# Side-chain replacements in a minibinder against a guanylate cyclase domain

The target is a guanylate cyclase domain-containing protein from the Terrabacteria group.

Target sequence: MQTELPTGTVTFLFTDVEESTRLLAELGTAEYAEALQGHRVVIRAALATHGGSEVDTQGDAFFCAFASARAAVACAETVQSSLAAGPIRVRIGIHTGEALVVDHHYVGID

Starting binder sequence: EEEEEEEFELREGENVARVRYRRRRTPGGSIFIFVPRFSPPFLRALEEEARGGRSPFRVMRRLAAYFLDRAQQ

Predicted structure:
């Protein structure tokens, strides 16, 4: 039963680096920083390829928005494929659901 | 089979979200796809928090982190 106000569906993609503290200890500060920067480049390139928007990035976690779930999934697959050869592993969650609409479009989105 | 389907419930008092998710495994790592259904009180609480001057994306970021943490427990 869907009685919510009609609105566009927004799909969110969230990433964070798995076991970052352990990886930092294993690689050391310089190598870890370089690896982390490489993973940011990968994610940003994937966003550009698949039409995603970087909403917020805090440390090693990205929060991104897409107009479609299909685009978000394709982006996530690109990221995971691109990172497979390197040391950084990320968890990726995609959240699709009902949009919450208020007077300014994006307030309380799910 | 590379995908697993599971469900969990987030409950904070009357604020309930039933979250179905799939895990897609890839050579680089897992991708979790969440489909939440929020109770009306939960939706109202989210809307209130967003109107309270906080960015609506901050609220959604917290939810995304919660979903991932629950899926990996």

All structures and effects on binding described here are computed by a model rather than measured.

## The third strand, its adjoining loop and the second helix

The first candidate carries the binder replacements F34->V/F38->Y. F34, in the third strand, rests on target G93 and shares a backbone hydrogen bond with target I94, while F38, in a loop, has no lasting target contact. The pair is predicted to weaken binding, so the starting design remains the parent sequence, the best so far and the basis for the next candidate. V34 keeps the backbone bond and reaches target H95 and T96, but binder R61 and L68 lose packing. Either replacement could be responsible.

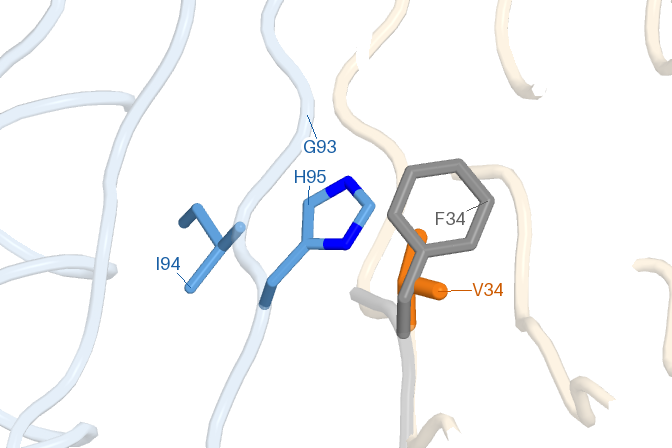
F34->V near target G93, I94 and H95, with the old side chain gray, the new one orange and target residues blue. Only one of the repeated predictions is pictured each time, with dashes for its possible hydrogen bonds; the text follows the consensus of the predictions, so the two can differ.

F34->T alone exchanges the ring over target G93 for a small polar group. This candidate is a far poorer predicted binder. The model cannot place it reliably, which suggests that the ring helps seat the strand.

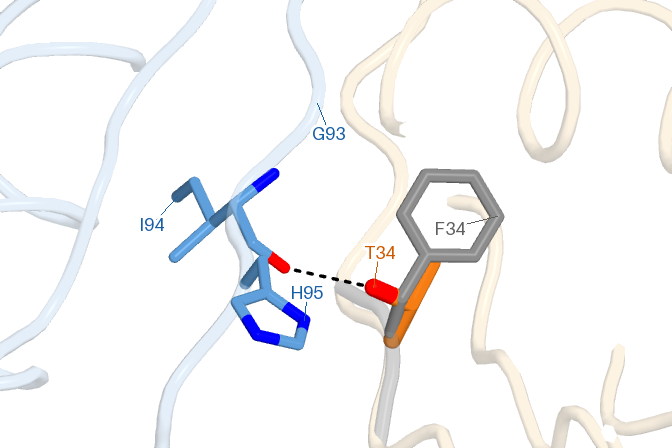
F34->T beside target G93, I94 and H95.

In the second helix, D69->N neutralizes the binder's side of a salt bridge with target R91. Predicted binding is essentially unchanged. N69 only grazes R91, so the bridge appears to contribute little.

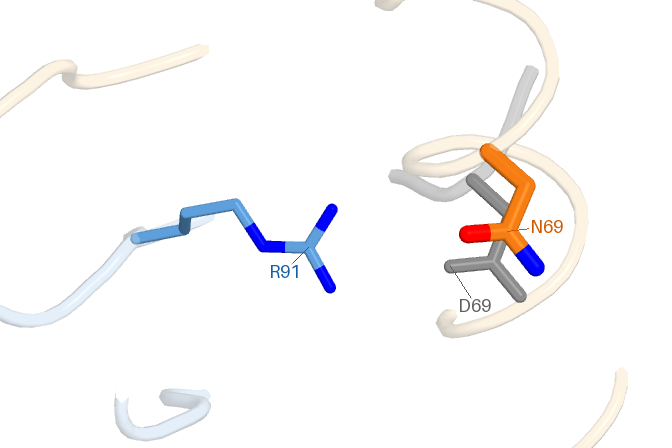
D69->N with target R91.

F38->H puts a more polar ring at the loop position that lacks a steady target partner. It is predicted to destabilize the complex severely. No dependable binding mode emerges, and the contacts do not explain why.

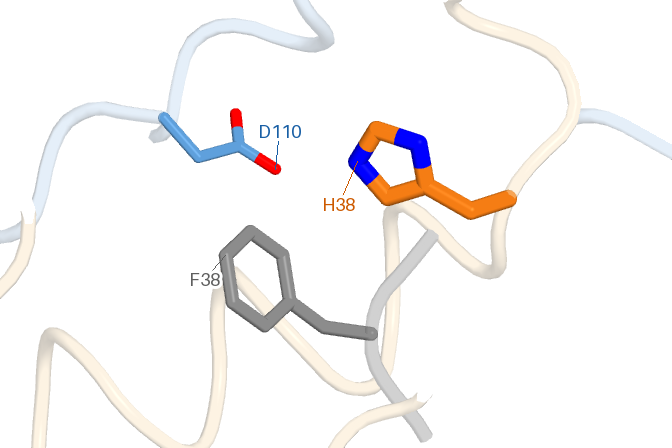
F38->H, overlaid on the parent's pose, with target D110.

D69->V replaces the salt bridge partner of target R91 with a hydrophobic residue. The candidate is predicted to bind about as well as the parent sequence. V69 makes no persistent target contact, again implying that the charge is dispensable, perhaps because water competes for an exposed ion pair.

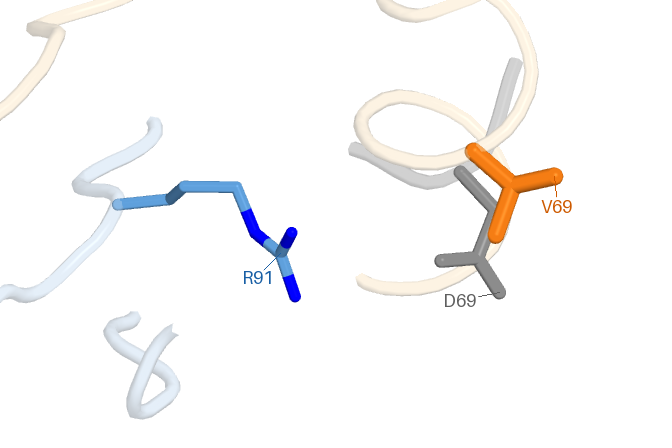
D69->V with target R91.

A65->W enlarges a second-helix residue that only brushes target F14. Predicted binding stays level. W65 lies against target D16, whose charged side chain probably offers little reward for a large hydrophobic ring.

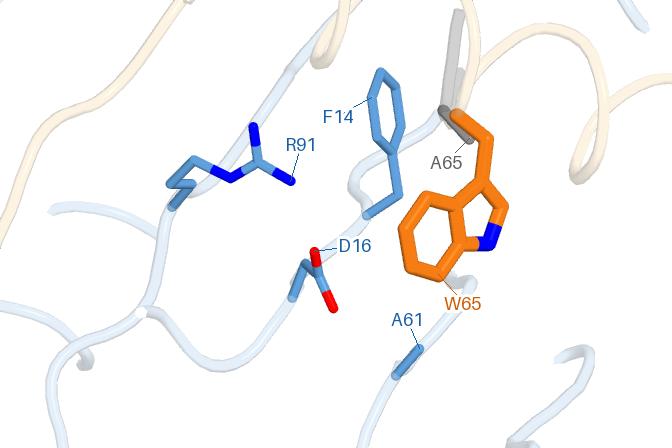
A65->W among target F14, D16, A61 and R91.

F34->W/R37->L alters the third strand twice, enlarging the ring on target G93 and removing an arginine with no regular target partner. Together they are predicted to diminish binding sharply. The binder's placement becomes uncertain. Tryptophan may crowd the paired strands, although R37->L could also be the cause.

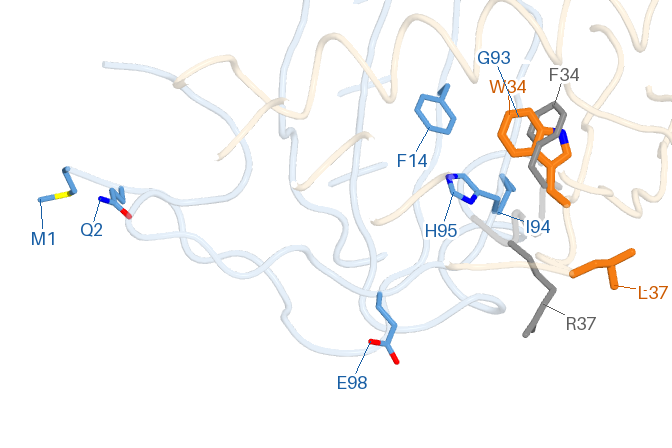
F34->W/R37->L with target residues including F14, G93, I94, H95 and E98.

## The strand faces and neighbouring helices

Still working from the starting design, the next candidate combines I31->V/E47->V. I31, in the third strand, nestles against target A76, E77, Q80 and I94, whereas E47, in the first helix, skims target V107. The result is a poorer predicted binder. V31 retains A76 and Q80 but loses E77 and I94, and V47 has no stable contact. The shorter side chain at 31 plausibly leaves space unfilled, but its effect is not isolated.

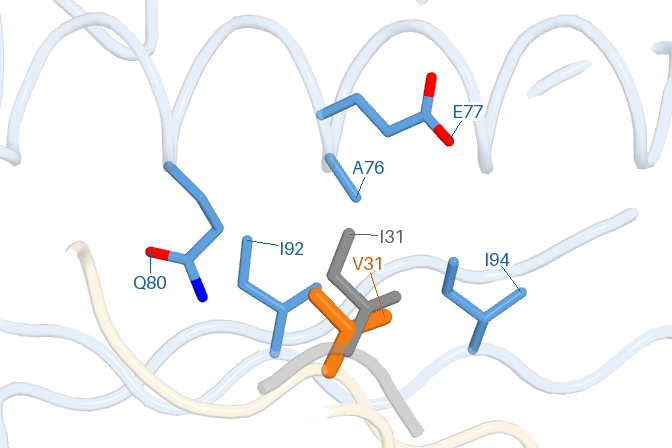
I31->V against target A76, E77, Q80, I92 and I94.

R61->I removes a second-helix arginine that forms a salt bridge with target D56 and lies along target Q58 and F63. The replacement is predicted to weaken binding greatly, and the model settles on no trustworthy arrangement. Isoleucine lacks both the reach and the positive charge that this site seems to need.

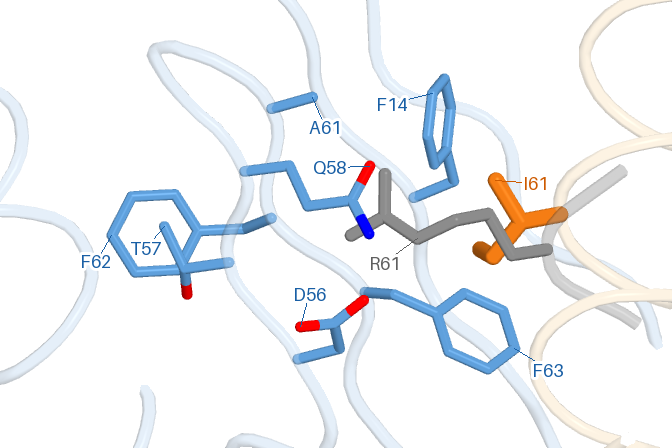
R61->I, overlaid on the parent's pose, with target residues including D56, Q58 and F63.

I33->V trims a third-strand residue in marginal contact with target V73 and I94. It is predicted to stabilize the complex, and this candidate becomes the parent sequence. V33 touches those residues and target T96 only lightly, while binder L68 gains packing against target I92. The smaller residue may let the strand settle more comfortably, though its own contacts explain little.

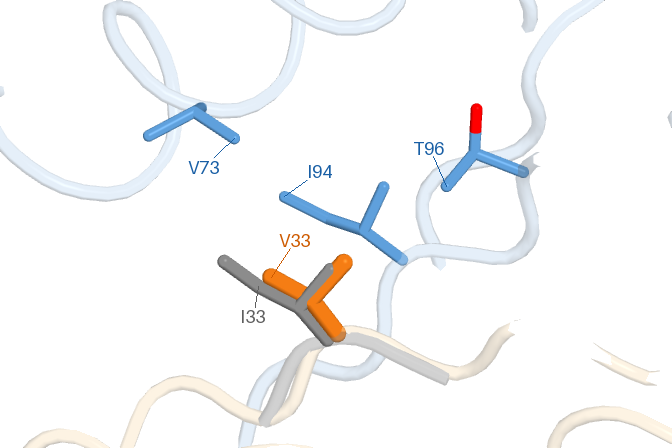
I33->V near target V73, I94 and T96.

With V33 in place, A64->T/D69->W changes the second helix where A64 meets target F14 and D69 pairs with target R91. There is no appreciable shift in predicted binding, and neither replacement is kept. T64 holds F14 and adds packing and a hydrogen bond to target H95, but W69 finds no steady partner and binder M60 loses target F63. Gains and losses may cancel.

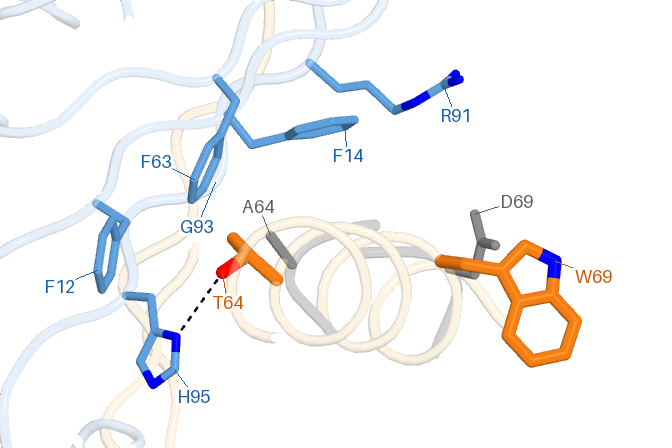
A64->T/D69->W with target residues including F14, F63, R91 and H95.

T26->N/E47->V involves the second strand and first helix. In the current parent, T26 just reaches target Q80, and E47 leans on target Y106. The combination is predicted to destabilize the complex markedly, leaving no reliable structure to inspect. Both candidates containing V47 fare worse than their parents, which casts suspicion on it, but each carries a second replacement.

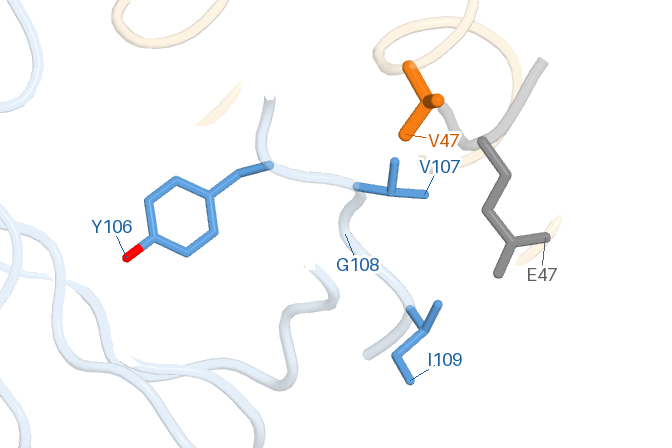
E47->V beside target Y106, V107, G108 and I109.

## The second helix and the turn into the third strand

M60->H/Q72->S changes two second-helix residues: M60 sits against target F12, F63 and L100, and Q72 hydrogen-bonds to target R91. The pair is predicted to boost binding and joins V33 in the parent sequence. H60 keeps F12 and forms a hydrogen bond to target H95, while S72 both bonds to and presses against R91. Binder G28 also gains a backbone bond to target V90. The new polar contacts may outweigh some lost hydrophobic packing, although neither replacement can be credited alone.

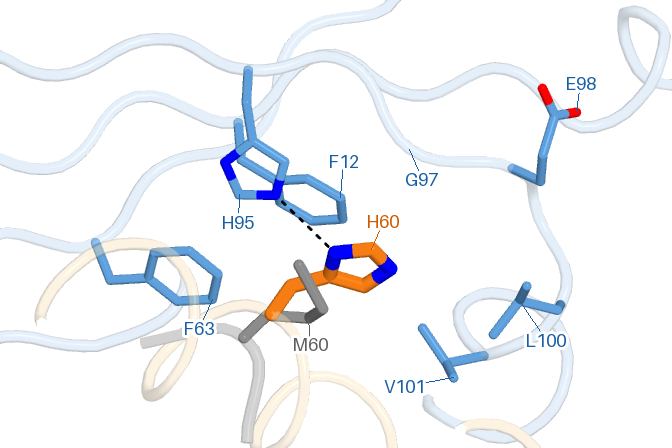
M60->H with target residues including F12, F63, H95 and L100.

In F32->Y/L68->M, the original strand residue pairs through its backbone with target I92 and I94, and the helix residue contacts target F14 and R91. Predicted binding is comparable to that of the parent sequence, which is retained. Y32 preserves the pairing, as expected of main-chain bonds. M68 adds target I92, while binder T26 loses its packing against target Q80.

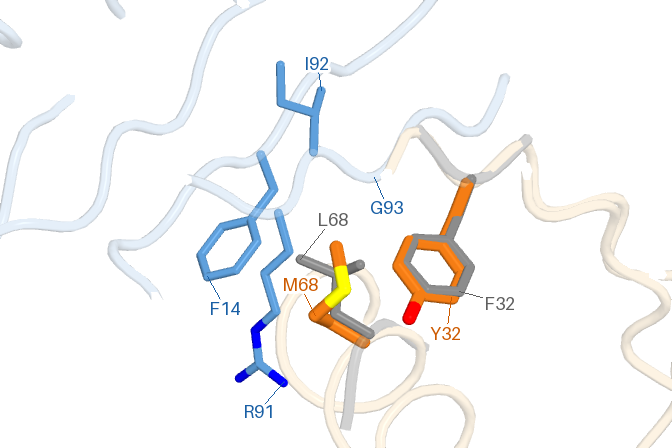
F32->Y/L68->M with target F14, R91, I92 and G93.

G28->L adds a side chain to the loop glycine whose backbone bonds to target V90. This candidate is predicted to diminish binding and is set aside. L28 reaches target Q80 and A84, but the V90 bond disappears, as does the bond from binder P27 to target R89. Glycine probably permits a turn geometry that leucine disfavors.

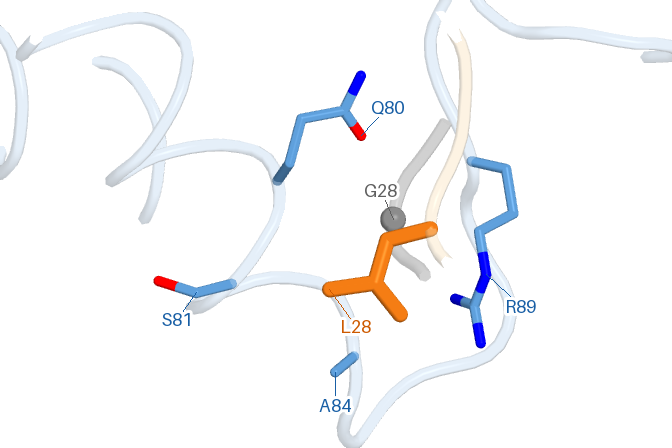
G28->L near target Q80, S81, A84 and R89.

L68->M alone places a more flexible side chain where leucine meets target F14 and R91. The effect on predicted binding is negligible, and leucine stays. M68 again keeps both contacts and adds target I92, suggesting that either hydrophobic residue fills this site adequately.

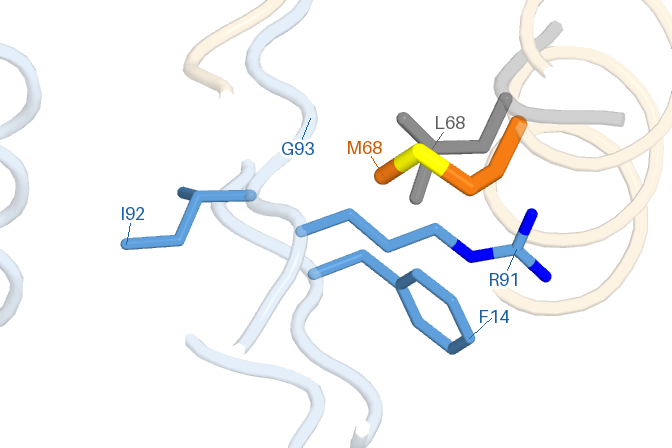
L68->M with target F14, R91, I92 and G93.

## The interface as a whole

The best design carries I33->V/M60->H/Q72->S. It is a far better predicted binder than the starting design, and its interface is modelled with confidence.

Final binder sequence: EEEEEEEFELREGENVARVRYRRRRTPGGSIFVFVPRFSPPFLRALEEEARGGRSPFRVHRRLAAYFLDRASQ

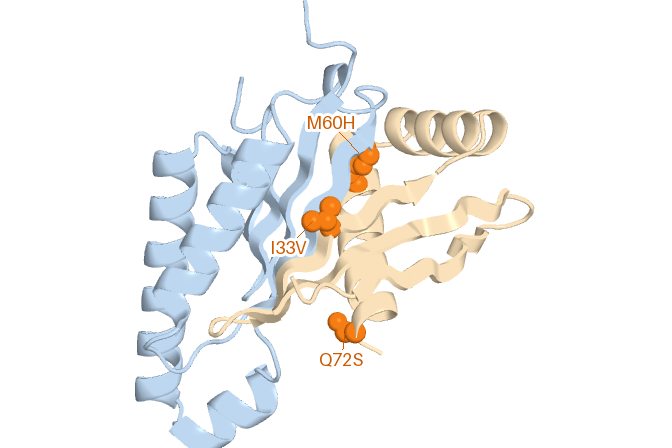
The final complex, with the target pale blue, the binder pale orange and side chains that differ from the start as orange spheres.

The predictions favor a binder that pairs its backbone with target V90, I92 and I94, using glycine at 28 and the strand from S30 to F34. Along that strand they prefer valine at 33, phenylalanine at 34 and, less certainly, isoleucine at 31 against the target helix. Position 32 appears to accept phenylalanine or tyrosine.

On the binder's second helix, they favor a long, positive R61 facing target D56, and the combination of H60 and S72 as hydrogen-bond partners for target H95 and R91. Binder F57, A64 and a leucine or methionine at 68 cover the hydrophobic patch around target F12, F14 and F63. Binder positions 65 and 69 tolerate the replacements tried, without predicted gain.

The changes to avoid, on this evidence, are a bulky residue in the glycine turn, loss of R61, and replacement of F34 or F38, even though F38 makes no steady contact with the target.